A tryptophan lay on one strand of the target, an arthropod Rho-related GTP-binding protein RhoN-like, at a site that also included nearby loops and a partly hydrophobic helix. The binder was a helical minibinder of 77 residues. All structures and changes in binding described here were computed, and none was measured.

Target sequence: MWSGKKCSDSASTPTAEEEIKVVLVGDTQCGKTSLVQRFVSDTFIEAYTPTGFEKYGCSCAVADYRVNFSVWDTSGTTAYDTVRPLAYQDARVFMLCFNIAEPETLHNAAAKWFREVRTHGGSAPVLLCGCKADLRHDKETLTMLSKLRTHPVTSEEALSVARQLGAMTYVETSARASTKGVKDAFEVAALAALGKLNKQQMKQQKQAGRSKSKRDLKAELKGRAKSCCVM

Starting binder sequence: ESLQEKIRRIAEEKIRIIAKEAPGDEELAMDALRQFVKILRFQFGGGSSEEMRRFFRALEREGRRLLRRLLEEARRQ

Backbone model:
């Protein structure tokens, strides 16, 4: 649960109210459930527990809106492939999640999850979301990946995949390390759903031929969004 | 067609697909059914109506009976 502190100090400006269904998809244990729990309850869970489908509510200010999130955490297990698409109905935005410490999950996000979302989720915007960003510099993680002749997913690699898919943008999160980073990711999702994401930033990225990091994008969005989540 | 009739039709259709795609693992099939009914409840349940709560409990109970019959039929073949 996010704190009860008032998210906006603008007492004279009416807040438009929006209902936004956010659906998270991605491989089992890529970090989706921890991300959701950090957002809705400000808690971090690390314990492995097989996860079914869950729905959570969270309300906060995003820019000039009071956004009532309906956050759907989905299960990535293949046993649920026949039933998962029902969860996509009326989604306003999808968060396509992968584990930064597990490059295979990025491949699956681009192949299986993006395809499933586009097949059953209509034209709703998709954000590519890198989970467990704190592991990019974790010594044990780097050692294990080196033994497998691979490395953690880089921001450049993830941005390239997001561009290839036509995702609205790429965000990085660490549910373990940063409540603020998680809140920022859901604010970006809300802005994408509302059609308010900064298109000039995306055009500037293409023109310059340079990738913007998740941090740079969040810094630019942060100046426009005020977040406070009271449930 | 009422909302409840629509939901029953959707459920029966999906139960038949679950049975067809999960032959030989009844536990996984029943688990998939439980998740499917939960998704229906999230999507159509509308909150805390006692009538709707009774409806979804009955839907799951009836769905489990149908699924078990279909799985038994598939085993026979």
């Amino acid at each position: 649960m996010w704190s009860g502190k008032k998210c906006s100090d603008s007492a004279s400006t009416p807040t438009a109210e929006e209902e936004i269904k956010v659906v998270l998809v991605g491989d089992t244990q890529c970090g989706k459930t921890s991300l959701v729990q950090r957002f809705v309850s400000d808690t971090f869970i690390e314990a492995y527990t097989p996860t079914g489908f869950e729905k959570y509510g969270c309300s906060c200010a995003v820019a000039d809106y009071r956004v009532n999130f309906s956050v759907w955490d989905t299960s990535g297990t293949t046993a649920y492939d026949t039933v998962r698409p029902l969860a996509y109905q009326d989604a306003r935005v999808f968060m396509l999640c992968f584990n930064i410490a597990e490059p295979e999950t990025l491949h699956n996000a681009a192949a299986k999850w993006f395809r499933e979302v586009r097949t059953h989720g209509g034209s709703a915007p998709v954000l590519l979301c890198g989970c467990k960003a704190d592991l990019r510099h974790d010594k044990e993680t780097l050692t294990m990946l080196s033994k497998l002749r691979t490395h953690p997913v880089t921001s450049e690699e993830a941005l390239s995949v997001a561009r290839q898919l036509g995702a609205m943008t790429y965000v990085e999160t660490s549910a373990r390390a940063s409540t603020k980073g998680v809140k920022d990711a859901f604010e970006v999702a809300a802005l994408a759903a509302l059609g308010k994401l900064n298109k000039q930033q995306m055009k500037q990225q293409k023109q310059a031929g340079r990738s913007k990091s998740k941090r740079d994008l969040k810094a630019e969005l942060k100046g426009r969004a005020k977040s406070c989540c009271v449930m | 067609e009422s909302l409840q009739e629509k939901i029953r039709r959707i459920a029966e259709e999906k139960i038949r697909i679950i049975a067809k795609e999960a032959p030989g693992d009844e536990e996984l099939a029943m688990d998939a059914l439980r998740q499917f009914v939960k998704i229906l409840r999230f999507q159509f349940g509308g909150g805390s109506s006692e009538e709707m709560r009774r409806f979804f409990r009955a839907l799951e109970r009836e769905g489990r009976r149908l699924l078990r019959r279909l799985l038994e039929e598939a085993r026979r073949q």

Each mutant was built on the best binder so far, called the working design, and compared with it.

The first mutant carried p.Ala32Val and p.Phe44Tyr, both in the binder's second helix. Ala32 had rested against target Tyr80, while Phe44 had only grazed target Gln89. Once these mutations were made, the binder was predicted to grip more tightly than the starting design. Val32 reached target Val83 as well as Tyr80, and Tyr44 hydrogen-bonded to Gln89. Fuller hydrophobic packing, the added hydroxyl or both may have helped. This became the working design.

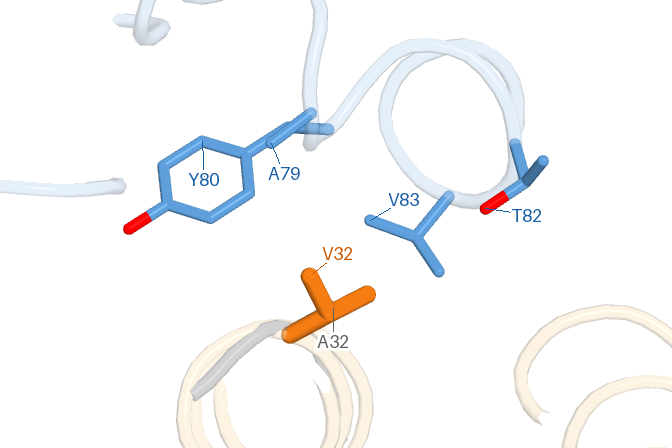
The p.Ala32Val site, with the old side chain in gray, the new in orange, and target Ala79, Tyr80, Thr82 and Val83 in blue. These views use one predicted model apiece and draw its polar contacts as dashes; the text counts only contacts that most of the models share.

Next came p.Lys38Arg and p.Gln43Asn, on the same helix. Lys38 had formed a salt bridge with target Glu54 and a hydrogen bond to the target's Phe53 backbone; Gln43 had hydrogen-bonded to target Lys21 and touched target Trp72 and Gln89. Following these mutations, the modelled complex was about equally stable, and neither was kept. Arginine preserved lysine's charge and contacts. The shorter Asn43 bonded instead to the backbone of target Leu86, perhaps offsetting what it lost.

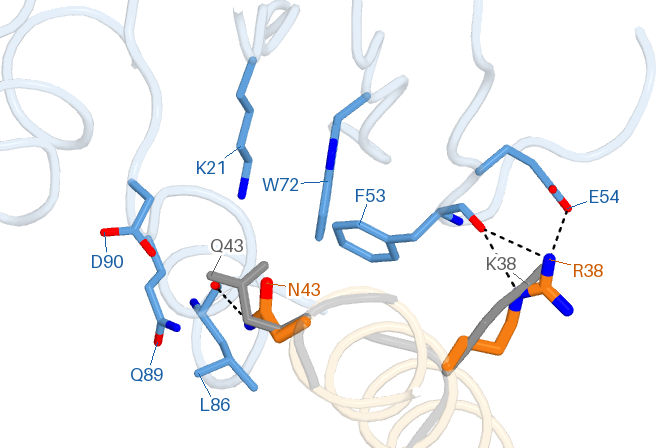
Mutations p.Lys38Arg and p.Gln43Asn with target Lys21, Phe53, Glu54, Trp72 and Leu86.

The mutations p.Phe36Ile and p.Ile39Trp altered the hydrophobic middle of that helix. Both original residues had touched target Val83 and Leu86, and Ile39 also met target Phe53 and Ala87. In a word, the prediction was worse, and by a wide margin. Ile36 kept only Val83. Trp39 reached target Trp72 but left Val83 and Ala87, and binder Lys14 lost its hold on the target helix. The large indole may have fitted poorly, though its effect was not isolated.

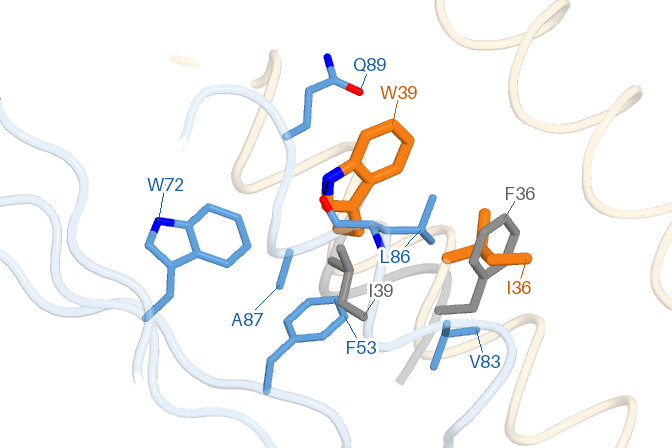
Mutations p.Phe36Ile and p.Ile39Trp with target Phe53, Trp72, Val83, Leu86 and Ala87.

Another mutant combined p.Phe42Arg, p.Gln43Tyr and p.Tyr44Thr. Phe42 had lain against target Phe53, Glu54, Lys55 and Trp72, while Gln43 and Tyr44 had bonded to target Lys21 and Gln89, respectively. With these applied, predicted binding went down sharply. No reliable bound arrangement emerged, so new contacts could not be read. An arginine near the target's lysines might have been repelled, but that remained conjecture.

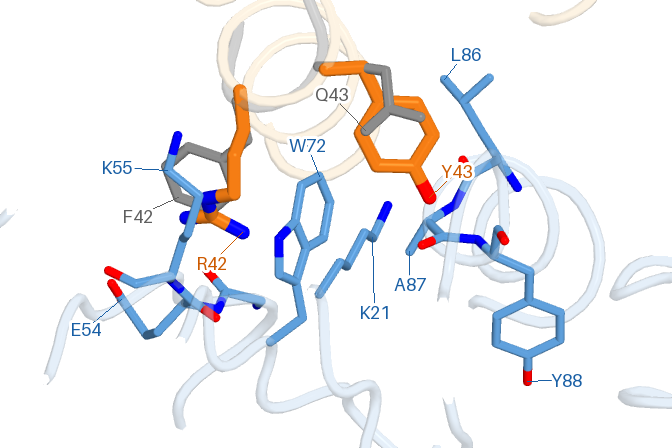
Mutations p.Phe42Arg and p.Gln43Tyr, overlaid on the working design's pose, with target Lys21, Glu54, Lys55 and Trp72.

Then came p.Leu28Phe, p.Phe36Trp and p.Gln43Arg. Leu28, early in the second helix, had touched target Ala79, Phe36 had covered target Val83 and Leu86, and Gln43 had bonded to target Lys21. With these changes, affinity was expected to decrease greatly. The binder could not be placed with confidence. All three side chains had grown, so crowding was plausible, as was repulsion between Arg43 and target Lys21.

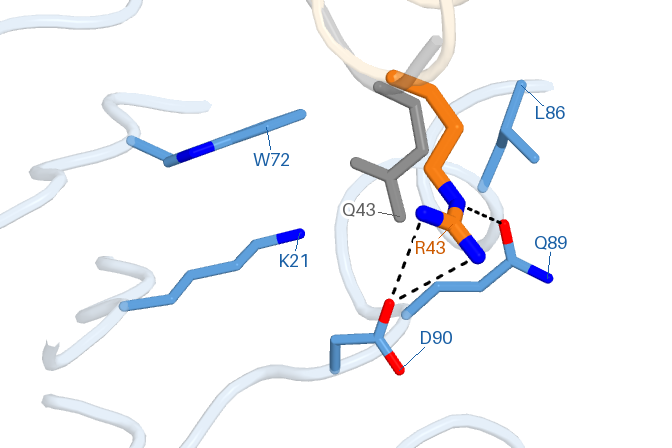
Mutation p.Gln43Arg with target Lys21, Trp72, Leu86, Gln89 and Asp90.

The pair p.Val32Trp and p.Gln43Ile replaced the valine against target Tyr80 and Val83 and the glutamine beside target Lys21 and Trp72. Once they were made, the modelled grip was far looser. Trp32 lay against target Ala79 and Tyr80 and bonded to the Ala79 backbone, but missed Val83. Ile43 touched target Trp72 and Leu86, with no polar group to offer Lys21. Binder Lys14 and Tyr44 also lost their hydrogen bonds, suggesting a disturbance that spread across the interface.

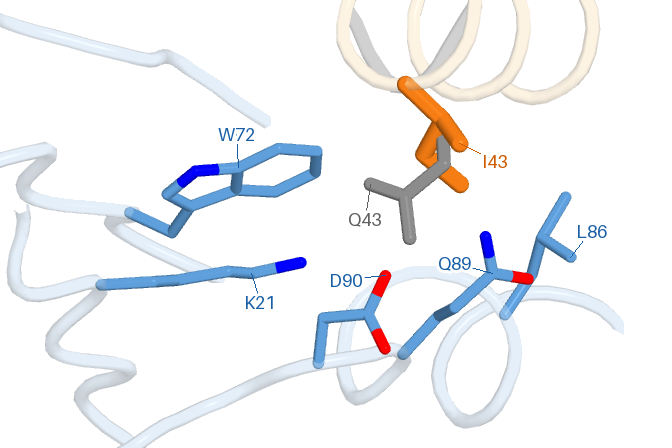
Mutation p.Gln43Ile with target Lys21, Trp72, Leu86 and Gln89.

The following mutant carried p.Leu28His, p.Val32Ser and p.Gln43Met. Leu28 and Val32 had together covered target Ala79, Tyr80 and Val83, and Gln43 had bonded to target Lys21. The resulting complex was predicted to be much less stable. Its geometry was too uncertain to interpret, although putting polar side chains against a hydrophobic patch and removing an amide could each have been costly.

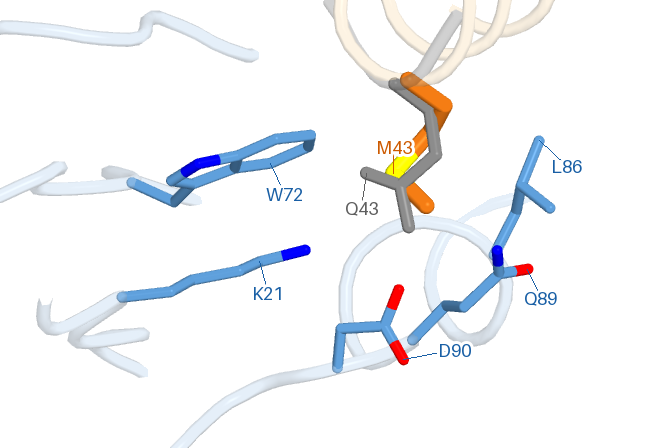
Mutation p.Gln43Met, overlaid on the working design's pose, with target Lys21, Trp72 and Gln89.

With p.Phe42Met and p.Ala74Glu, the changes fell on separate helices. Phe42 had contacted target Phe53, Glu54, Lys55 and Trp72, whereas Ala74, in the third helix, had no lasting target contact. The one-word summary of the prediction was neutral, and the working design stayed as it was. Met42 kept those partners and the backbone hydrogen bond to Lys55, while Glu74 stayed off the interface. A flexible hydrophobic chain apparently could stand in for the ring.

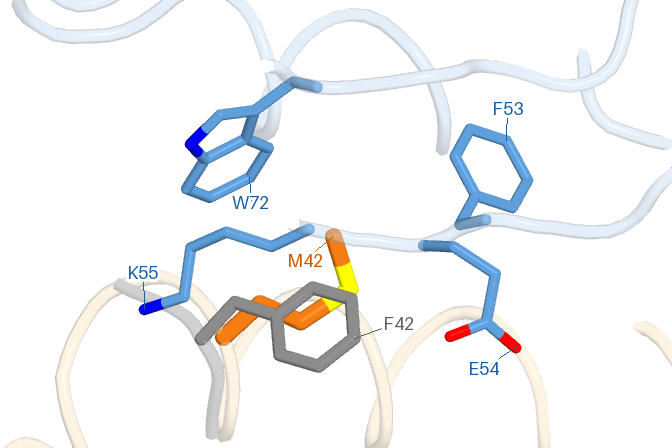
Mutation p.Phe42Met with target Phe53, Glu54, Lys55 and Trp72.

The next combination was p.Ala22Phe, p.Leu40Glu and p.Phe42Met. Ala22, in the loop after the first helix, had made no steady contact; Leu40 had leaned on target Leu86, and Phe42 on the patch around target Trp72. With these applied, predicted binding went up. Phe22 reached target Ala79, Glu40 only brushed Leu86, and Met42 retained the ring's contacts, although binder Gln35 lost its bond to the target's Phe53 backbone. Since Met42 had appeared in a neutral mutant, the new loop contact was a plausible cause, but Glu40 could also have contributed. All three mutations entered the working design.

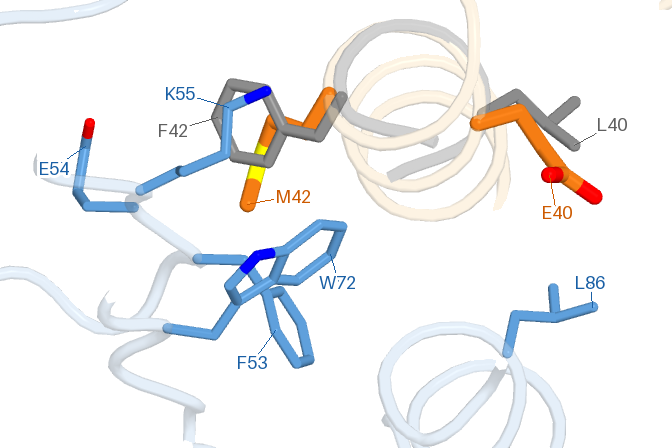
Mutations p.Leu40Glu and p.Phe42Met with target Phe53, Glu54, Lys55, Trp72 and Leu86.

On that background came p.Leu28Tyr and p.Ile39Val. Leu28 had touched target Ala79, and Ile39 had sat among target Phe53, Val83, Leu86 and Ala87. Affinity was expected to decrease steeply. Both new residues kept the same partners, and only binder Val32's contact with Val83 disappeared, so the contacts explained little of so large a change. Valine may have underfilled the hollow, or tyrosine may have shifted the helix.

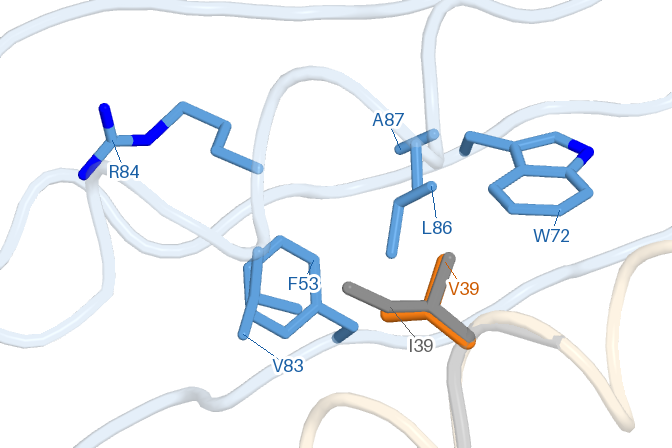
Mutation p.Ile39Val with target Phe53, Val83, Leu86 and Ala87.

The mutations p.Gln43Met and p.Tyr44Asn changed neighbouring residues. In this working design, Gln43 had hydrogen-bonded to target Lys21 and Asp90, and Tyr44 to target Gln89. Once both were replaced, the binder was predicted to hold more loosely. Met43 lay against target Trp72, Leu86 and Gln89, while Asn44 made no steady contact. The added packing seemingly did not repay the lost hydrogen bonds.

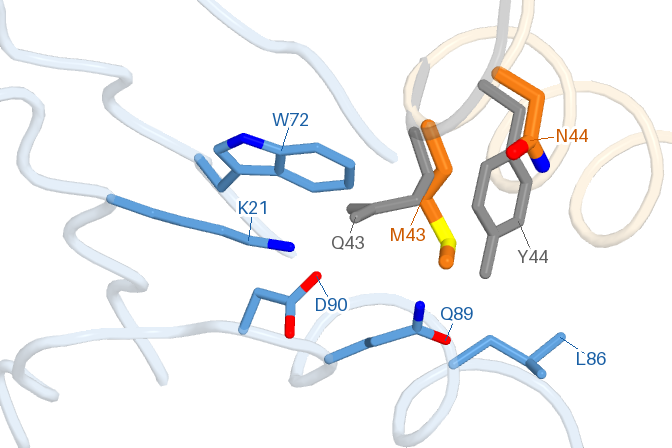
Mutations p.Gln43Met and p.Tyr44Asn with target Lys21, Trp72, Gln89 and Asp90.

Another mutant brought together p.Phe22Arg, p.Val32Lys and p.Glu40Asp. Phe22 had touched target Ala79, Val32 had met target Ala79, Tyr80 and Val83, and Glu40 had skimmed target Leu86. Following these mutations, the computed complex was far less stable. Arg22 and Asp40 had no lasting partners, Lys32 kept only Val83, and binder Leu28 also left Ala79. Charged side chains probably suited this nonpolar patch poorly.

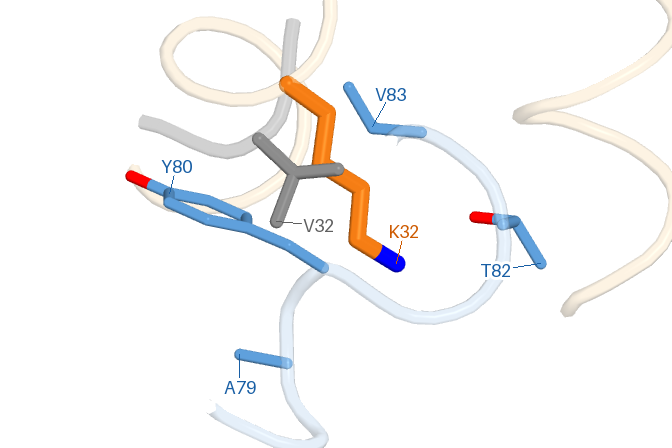
Mutation p.Val32Lys with target Ala79, Tyr80, Thr82 and Val83.

Then p.Ile39Phe and p.Glu40Val replaced the isoleucine among target Phe53, Val83, Leu86 and Ala87 and the glutamate at the edge of Leu86. Put briefly, the prediction was much worse. Phe39 gained target Trp72 but lost Phe53 and Val83, and Val40 made no steady contact. Like tryptophan before it, the ring seemed unable to sit where isoleucine had, though a second mutation again clouded the comparison.

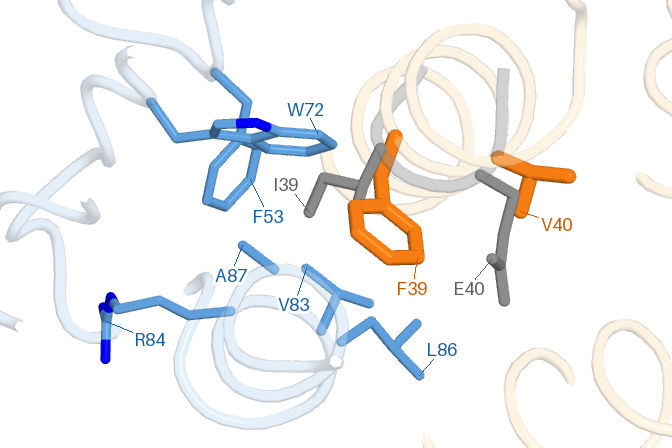
Mutations p.Ile39Phe and p.Glu40Val with target Phe53, Trp72, Val83, Leu86 and Ala87.

The set p.Asp31Glu, p.Phe36Leu and p.Lys38His ran along the second helix. Asp31 had hydrogen-bonded to target Tyr80, Phe36 had covered target Val83 and Leu86, and Lys38 had paired with target Glu54. With these applied, predicted binding fell a long way, and no dependable bound structure was obtained. Histidine, short and mostly uncharged, would be unlikely to keep the salt bridge, and the longer Glu31 might have misplaced its carboxylate.

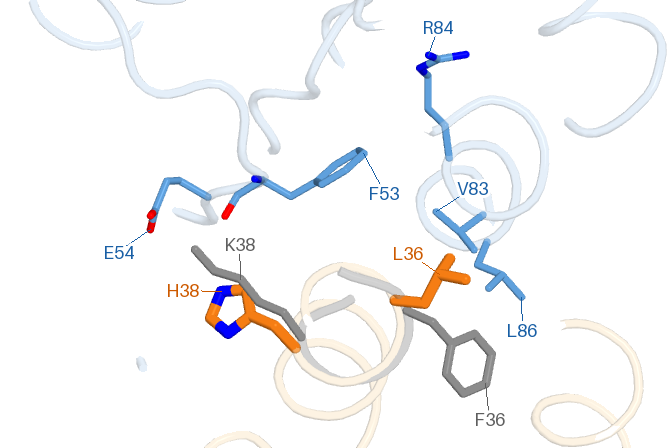
Mutations p.Phe36Leu and p.Lys38His, overlaid on the working design's pose, with target Phe53, Glu54, Val83 and Leu86.

A further mutant paired p.Phe36Leu with p.Tyr44Glu, replacing the ring over target Val83 and Leu86 and the tyrosine bonded to target Gln89. Affinity was expected to stay roughly put, and neither mutation was kept. Leu36 touched only Val83, and Glu44 had no steady partner. Binder Lys14 and Ile17 gained contacts with the target helix, perhaps compensating, while Gln43 exchanged target Asp90 for the Leu86 backbone. This suggested that the previous mutant had suffered mainly at position 31 or 38.

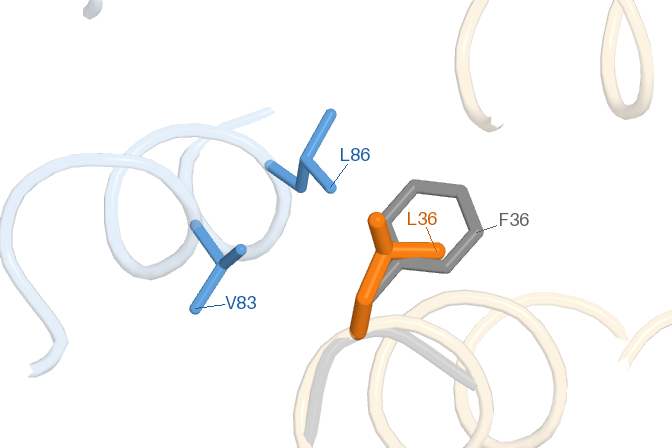
Mutation p.Phe36Leu with target Val83 and Leu86.

The mutations p.Glu21Asn, p.Gln35Trp and p.Ile39Trp came together next. Glu21, in the first helix, had lightly touched target Thr82, Gln35 had lain against target Phe53 and Tyr80, and Ile39 had occupied the hollow beside Phe53. Once these were made, the predicted grip was far looser. The binder's placement was unresolved, but two added indoles near Phe53 could well have overcrowded the interface.

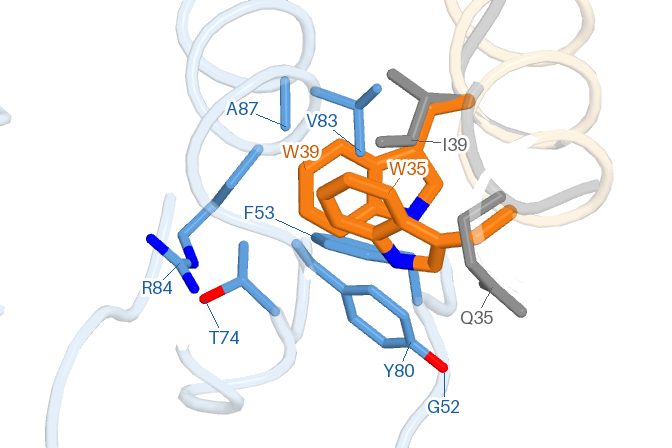
Mutations p.Gln35Trp and p.Ile39Trp, overlaid on the working design's pose, with target Phe53, Tyr80, Val83 and Ala87.

The best design overall carried p.Ala22Phe, p.Ala32Val, p.Leu40Glu, p.Phe42Met and p.Phe44Tyr. It was predicted to bind far better than the start, with a confidently modelled interface.

Final binder sequence: ESLQEKIRRIAEEKIRIIAKEFPGDEELAMDVLRQFVKIERMQYGGGSSEEMRRFFRALEREGRRLLRRLLEEARRQ

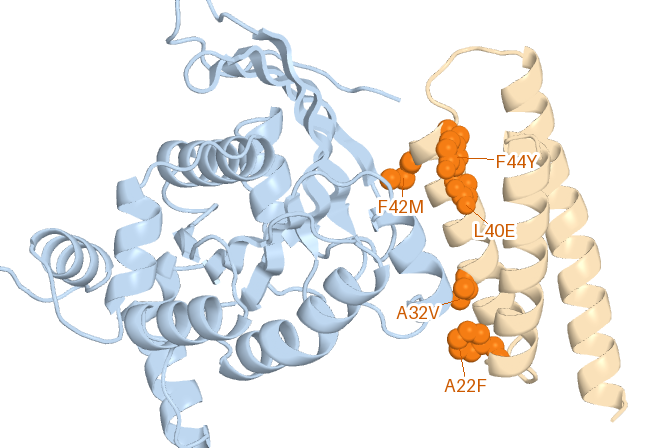
The whole final complex, with the target in pale blue, the binder in pale orange, and side chains that differ from the start as orange spheres.

Taken together, the predictions favored a binder whose second helix laid well-fitted hydrophobic side chains against target Phe53, Tyr80, Val83 and Leu86. That meant isoleucine at binder position 39, valine at 32 and phenylalanine at 36, where leucine was tolerated in one pairing. Methionine or phenylalanine at 42 suited the patch around target Trp72, and a phenylalanine at 22 extended the interface beside target Ala79.

Around this core, the predictions favored polar partners: Asp31 for target Tyr80, a positive side chain at 38 for target Glu54, and an amide at 43 near target Lys21 and Asp90. Tyr44 bonded to target Gln89 but appeared replaceable. The choices to avoid were aromatic or smaller residues at 39, bulky or polar ones at 32, and loss of the charge at 38 or the amide at 43. Because every mutant carried several mutations, each of these preferences remained an inference.